Client: My target is a helix-turn-helix transcriptional regulator from Kitasatospora, possibly just one domain of it, and my binder is an 87-residue miniprotein.

Target: MAGRKNELDPSDSPGSLFGGMLRMFRESRNLSQQQLAAEVPCDDSFISRVESGTRAPKDGFAERCDEILKTGGALAFLMPFVQKQLEATFREGFLEYVEEEAKAVELRTFEVAYIPGLLQTEAFARALLTEGGVRRAGALRAADVHETVELWLARRLDRQRILTSETPPFLFVVIDESVLLRPVGGKEVMRAQCDHLLAMTELPNVALQIAPLSLGDRLPMAAPLTLLTLPGGSVTVYSESVLCGLLVRDKVVIENAQHKYTLLQIEALSQDASVDLIRQVRQELYS

Starting binder: MSESIKQILEQLRSFLKIMAKMNGMPEENVDTQVEVLEEIVAKGETEEPLKLFLGMIKQMSEALGLEAEIEVDEDNNATVRIKPKEE

Backbone model:
Amino acid sequence: MAGRKNELDPSDSPGSLFGGMLRMFRESRNLSQQQLAAEVPCDDSFISRVESGTRAPKDGFAERCDEILKTGGALAFLMPFVQKQLEATFREGFLEYVEEEAKAVELRTFEVAYIPGLLQTEAFARALLTEGGVRRAGALRAADVHETVELWLARRLDRQRILTSETPPFLFVVIDESVLLRPVGGKEVMRAQCDHLLAMTELPNVALQIAPLSLGDRLPMAAPLTLLTLPGGSVTVYSESVLCGLLVRDKVVIENAQHKYTLLQIEALSQDASVDLIRQVRQELYS
Amino acid sequence: MSESIKQILEQLRSFLKIMAKMNGMPEENVDTQVEVLEEIVAKGETEEPLKLFLGMIKQMSEALGLEAEIEVDEDNNATVRIKPKEE
Repeated sequence: MAGRKNELDPSDSPGSLFGGMLRMFRESRNLSQQQLAAEVPCDDSFISRVESGTRAPKDGFAERCDEILKTGGALAFLMPFVQKQLEATFREGFLEYVEEEAKAVELRTFEVAYIPGLLQTEAFARALLTEGGVRRAGALRAADVHETVELWLARRLDRQRILTSETPPFLFVVIDESVLLRPVGGKEVMRAQCDHLLAMTELPNVALQIAPLSLGDRLPMAAPLTLLTLPGGSVTVYSESVLCGLLVRDKVVIENAQHKYTLLQIEALSQDASVDLIRQVRQELYS
Repeated sequence: MSESIKQILEQLRSFLKIMAKMNGMPEENVDTQVEVLEEIVAKGETEEPLKLFLGMIKQMSEALGLEAEIEVDEDNNATVRIKPKEE
């Protein structure tokens, strides 16, 4: 099994350490992975992947296992280190993406959870980063959370300047309708965010569409995606997962992503209908 | 073999108490955690518990900006020395 992490090395990462400790505690109680999974509860495949270091534990999982295995809180004690590593890995992939974004001549992006970073107001971005940072910082110091938020906010706002530069990229955006319905920062923040989206659709280099909820199972993809076209015509794909953000340069993956994005644009509302929907949501939910 | 492991567990106890204080967690839980680990070792049913304990020390040292030098002799006795990272 090439590439499978069958042997755990706890010195490799906080995640590998967590997995090794979980396995040790479980085996000391004479529980199979299946038996532990039944008590949590979760799928036993989830236990197996956490123990091998290939899946991060979910919120609440460590605490529940501590109760079942009577560890004195040892697994929950490790979670701030696991979380900090996940955030650092995600940050590294995202920073690489930002460098490529600044070079791009065209961006095609799809967002399913939050307003695209290039189109966020300062208030929206601050609300999102503040909530995310506090939750992720769990057992780590609150002062470090504040410093991190200001750094990420400044970088996010700095990125937006590419849209009004002397040679801006073309930005094609599809936003899932559910993004408009999720109130980040409250009604006032969302109202201003909707106004900003409407203003951004007036730029000659921005095309915005909404993927309506009515698409249902016709939605071609369920995860966020950005296609970057660089000078010279090469294309890369940025993809996010729970574990990391990743730039993908594999030609077959890129071709498949481009196909799915084309299908997404065909099924999404026209720009005029999308603008109308944004105005309607603003009026009905955020006035 | 058990003397080397006992020494490592005491170093781990010290590090866990430091990390608990830094994270605002109850330090008394650390003694319970170490007692559970000691019971696991005493049963002798878990393979290579030393590897996990050394891994914990290494990861926690790195979180504090420290470097853990680990030496294992020919008799599988481990010595752990903690020092500041070089400037």

Where do they meet?

Consultant: On a largely helical, partly hydrophobic surface. Binder helix 3 lies along the target's P10, P14, L17, M21 and M24, helix 2 runs across F25, S28 and the loop around G72, and helix 1 reaches F77 and F81. Every structure and outcome here is computed, with nothing measured. Each round makes one substitution in the incumbent, the best design so far.

Client: Evaluate P49A: better binder, worse binder, or equivalent?

Consultant: A far worse binder, by prediction. This helix 3 proline has no stable contact with the target, yet the alanine variant cannot be placed reliably. Contacts don't explain that, though proline's rigidity may help shape the start of the helix.

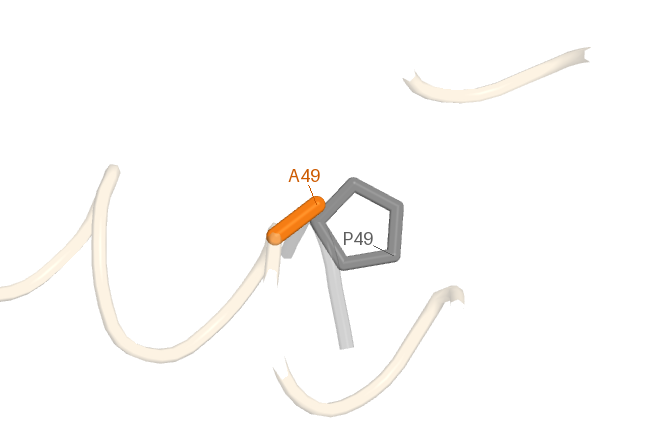
P49A, with no target residue near enough to draw; close-ups show old side chains in gray, new ones in orange and target residues in blue. Only one of the repeated predictions is pictured each time, with dashes for its possible hydrogen bonds; the description keeps to bonds found in a majority of the models.

Client: I'm worried K43F might wreck binding. Should I be?

Consultant: Yes, binding is predicted to worsen sharply. K43, in helix 2, hydrogen-bonds to the backbone of target S28. Phenylalanine cannot donate that bond, which may be why no dependable binding mode emerges.

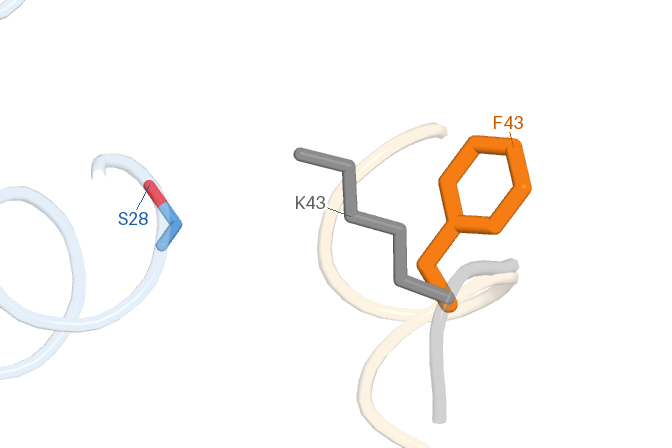
K43F beside target S28.

Client: Give me a call on L37N: keep, cut, or indifferent?

Consultant: Cut; predicted binding falls steeply. L37, in helix 2, rests against target M24 and F25, while the variant's placement is uncertain. A polar amide probably suits that greasy patch poorly.

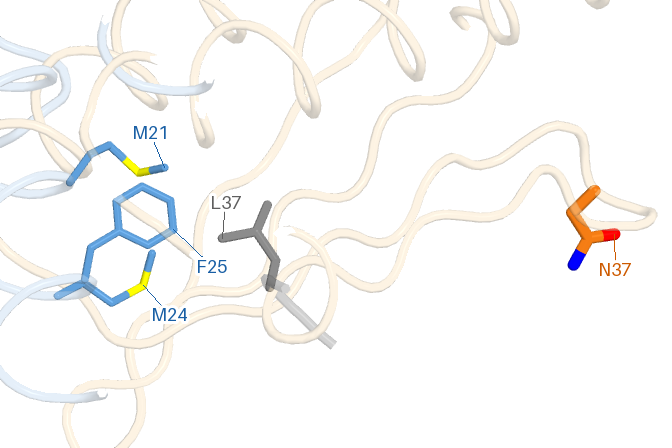
L37N, laid onto the earlier design's pose, with target M21, M24 and F25.

Client: Does the Q33H variant enhance binding of the binder to the target?

Consultant: No, it greatly reduces modelled binding. From helix 2, Q33 lies along target G72, G73 and A74 and hydrogen-bonds to the G72 backbone. With histidine, the model finds no convincing arrangement. The stiffer ring may be unable to reproduce glutamine's reach and angle.

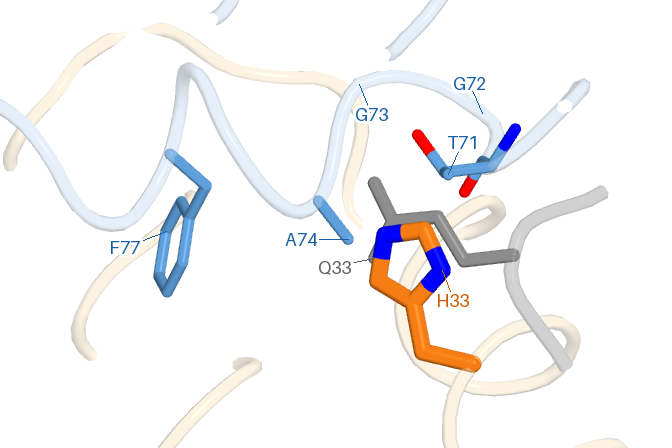
Q33H with target T71, G72, G73, A74 and F77.

Client: Verdict on L37I?

Consultant: Detrimental, in the prediction. Isoleucine is as hydrophobic as the leucine touching target M24 and F25, but the pose again becomes unreliable. Taken with asparagine, this suggests the position needs leucine's shape as well as its greasiness.

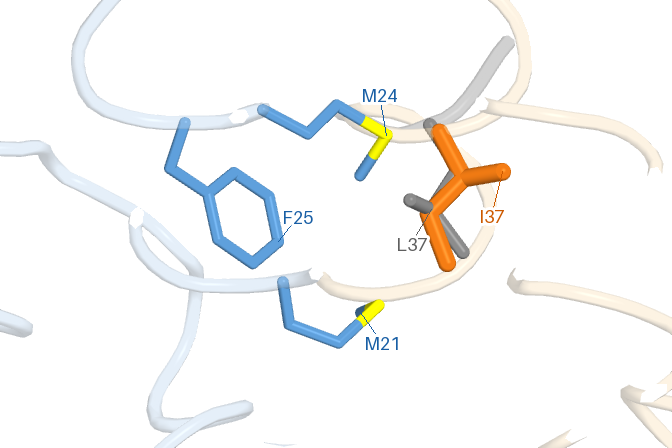
L37I with target M21, M24 and F25.

Client: Evaluate Q59F: better, worse, or equivalent?

Consultant: A better predicted binder, and the new incumbent. Glutamine at this helix 3 position touches target P14 and L17; phenylalanine keeps those and adds S11 and S13. A broad ring plausibly covers the proline and leucine better than an amide. The binder also gains contacts from A20 to target F77, P49 to M24, and L52 to L17.

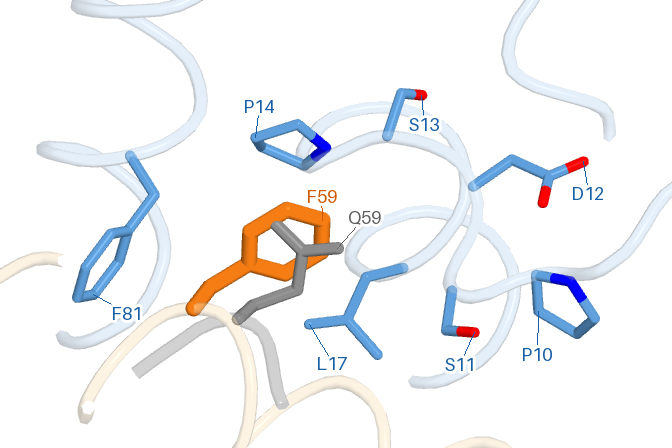
Q59F among target S11, S13, P14, L17 and F81.

Client: With F59 in place, I'm worried P49A might wreck binding. Should I be?

Consultant: Yes, a large drop is expected. P49 now sits against target M24, which alanine only grazes. New contacts from binder K43 to target S28 and binder M60 to target F77 don't compensate. Since the substitution also hurts where proline lacks a steady contact, M24 is probably only part of the reason.

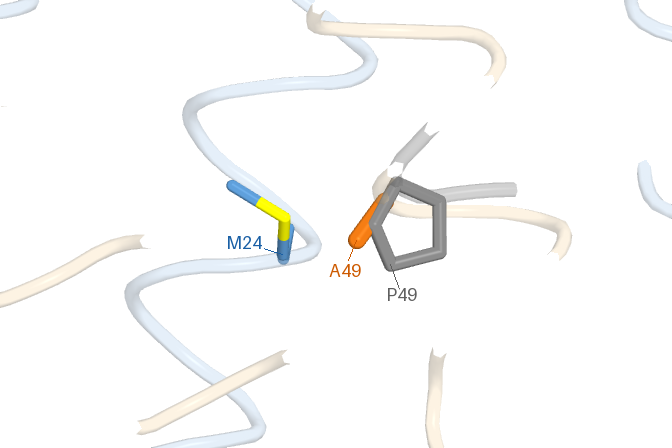
P49A beside target M24.

Client: Your call on F53T: keep, cut, or indifferent?

Consultant: Cut; computed binding worsens. F53, in helix 3, leans on target M24, and threonine loses touch with the target. Binder L37 picks up M24, but a small polar side chain likely leaves the hydrophobic interface less well filled.

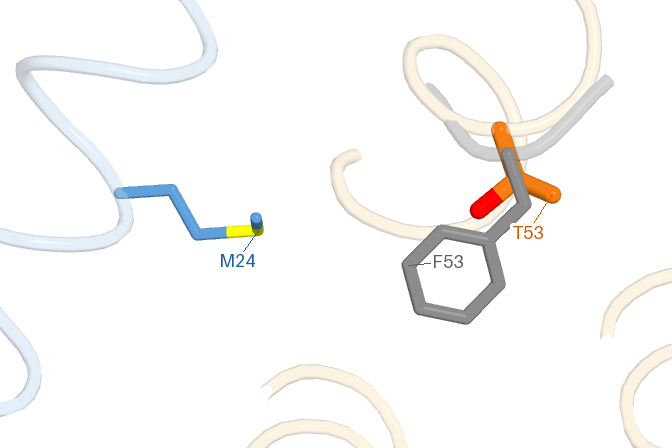
F53T beside target M24.

Client: Does E47N enhance binding?

Consultant: No, predicted binding is much reduced. Neither residue at this loop position holds a contact with the target. Binder L52 loses target L17 while binder M60 gains target F77, shifts that don't readily account for so large a drop.

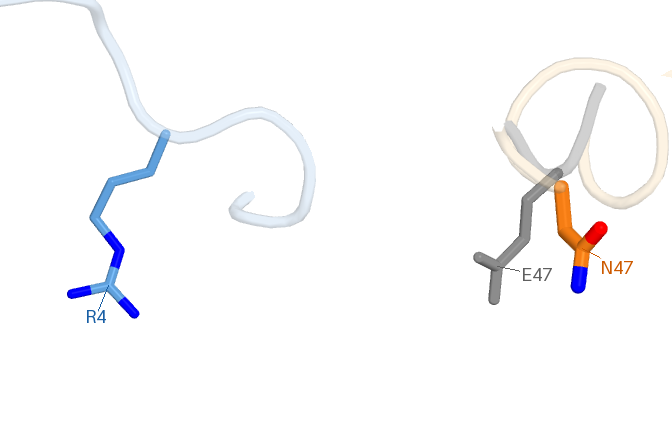
E47N with target R4.

Client: Verdict on E48R?

Consultant: Predicted to be beneficial, so it joins Q59F in the incumbent. The glutamate, early in helix 3, has no lasting target contact. Arginine lies against target M24 and forms a salt bridge with E27, so both its long chain and its positive charge seem useful. Elsewhere, binder P26 and N29 gain target F77 and binder M25 gains F81, while binder M19 loses both rings and L37 loses target F25.

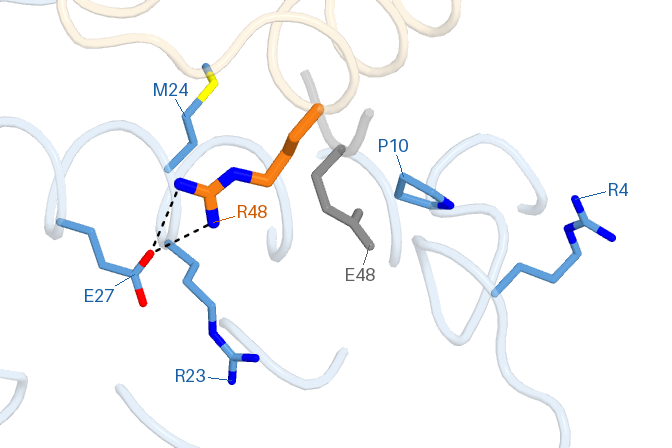
E48R with target P10, R23, M24 and E27.

Client: Evaluate N23Q: better, worse, or equivalent?

Consultant: Far worse, as modelled. N23, in helix 1, just brushes target F81; glutamine brushes F77 and P80 instead. Binder M25, P26 and N29 lose their hold on target F81 and F77, although binder L16 gains F77, and L37 and I40 gain target F25. The longer side chain may displace the neighbouring loop.

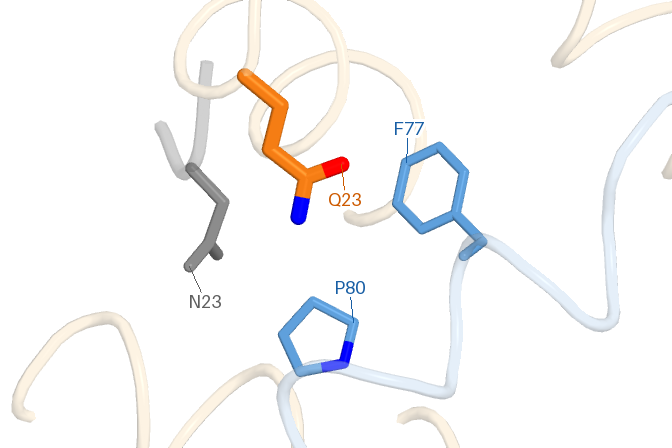
N23Q with target F77 and P80, the old binder laid onto the new pose.

Client: I'm worried E87Q might wreck binding. Should I be?

Consultant: No, it seems to leave predicted binding about the same. This is the binder's last residue, and neither version engages the target. The incumbent stays.

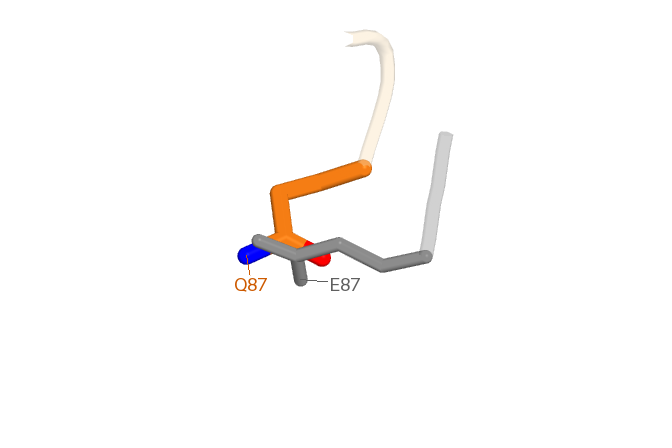
E87Q, with no target residue near enough to draw.

Client: Give me a call on L52Y: keep, cut, or indifferent?

Consultant: Keep; modelled binding improves, and the incumbent is now E48R/L52Y/Q59F. From helix 3, tyrosine touches the same target residues as leucine: P10, L17, G20, M21 and M24. Its ring may fill the space over G20, which has no side chain, more fully. Binder L37 and I40 also gain target F25, and M56 trades target L78 for F77, while binder F53 loses target M21 and F25.

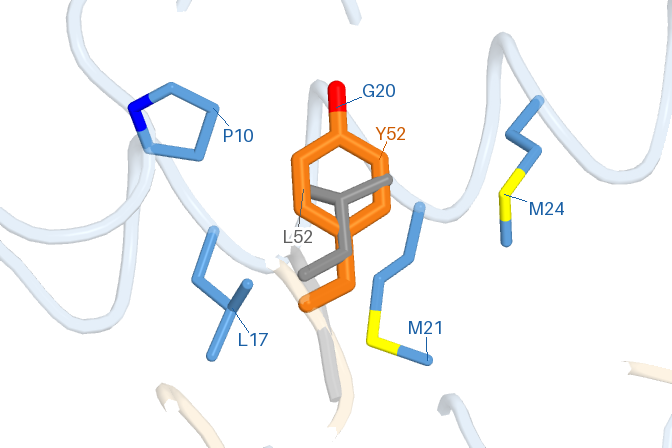
L52Y among target P10, L17, G20, M21 and M24.

Client: Does N76L enhance binding?

Consultant: No, it lowers predicted binding. Position 76 is in the binder's second strand, with no persistent target contact before or after. Binder L50 and L54 newly meet target L8, but the contacts leave the decline unexplained.

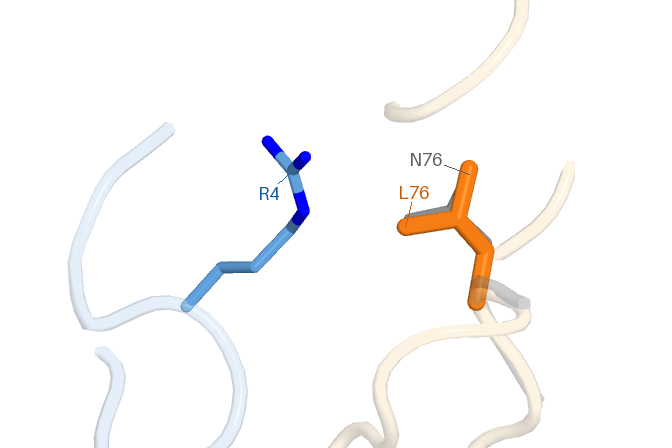
N76L with target R4, the old binder laid onto the new pose.

Client: Verdict on P49A in this incumbent?

Consultant: Strongly detrimental, the prediction says. Proline's contact with target M24 dwindles to a graze, and binder N29 and V30 lose target F77. Those distant changes fit the idea that proline helps position the binder as a whole.

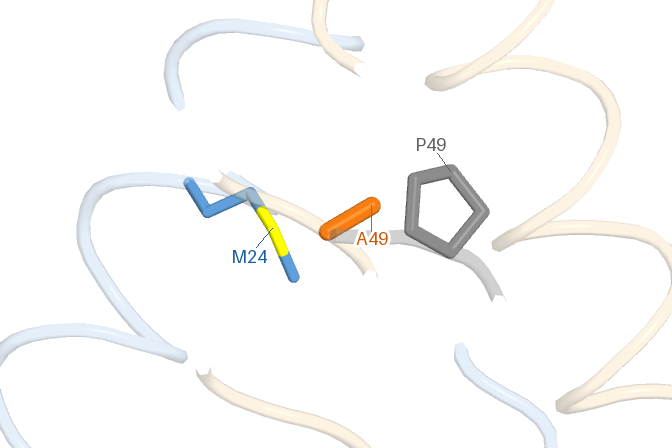
P49A next to target M24.

Client: Evaluate R48Q: better, worse, or equivalent?

Consultant: A worse predicted binder, so arginine stays. Glutamine gives up target M24 and the E27 salt bridge, and only skims P10. Binder M56 also swaps target M21 for L78. Neither glutamate nor glutamine matches arginine here, suggesting that length and positive charge matter beyond simply removing an acid.

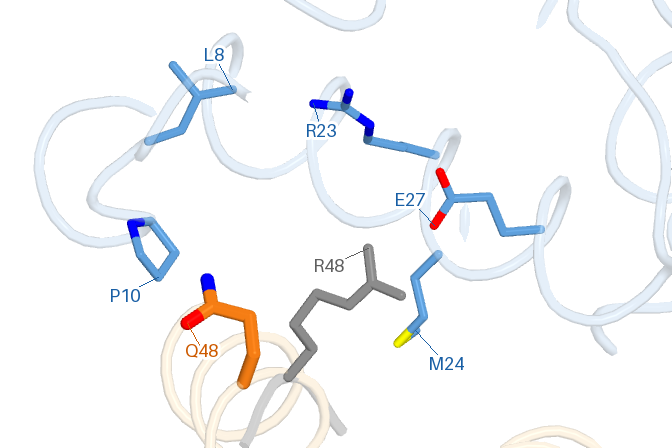
R48Q with target P10, R23, M24 and E27.

Client: Which design comes out best overall?

Consultant: E48R/L52Y/Q59F. It is predicted to bind far better than the start, with a confidently modelled interface.

Its sequence: MSESIKQILEQLRSFLKIMAKMNGMPEENVDTQVEVLEEIVAKGETERPLKYFLGMIKFMSEALGLEAEIEVDEDNNATVRIKPKEE

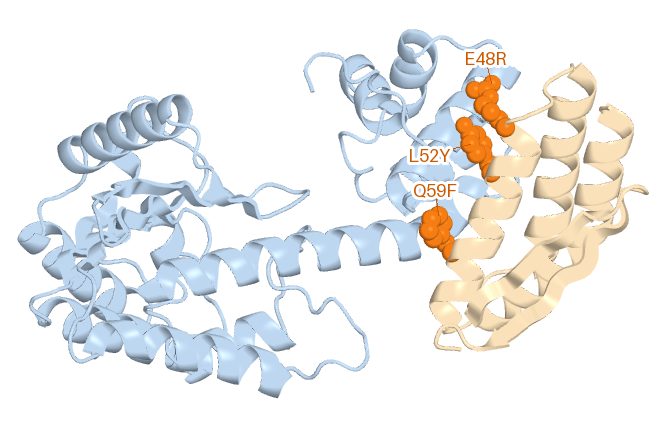
The final complex, with the target in pale blue, the binder in pale orange and side chains that differ from the start as orange spheres.

Client: So what does this target want from a binder?

Consultant: The predictions favor aromatic cover from helix 3: tyrosine at 52 over target G20, M21 and M24, and phenylalanine at 59 over P14 and L17. They favor keeping F53 over threonine, although it has no steady target contact in the final model. Leucine at 37, alongside V36 and I40, covers target F25. Binder M25, M56 and M60 help surround the target's F77 and F81 patch, though those positions are untested.

Around that hydrophobic centre, the predictions favor specific polar partners: arginine at 48 for target E27, glutamine at 33 for the G72 backbone, and lysine at 43 for the S28 backbone.

They argue against putting rings at 33 or 43, using asparagine or even isoleucine at 37, and shortening or neutralizing R48. P49, E47, N23 and N76 are also best left as they are, since the substitutions tried there lower predicted binding even where direct contact is slight or absent.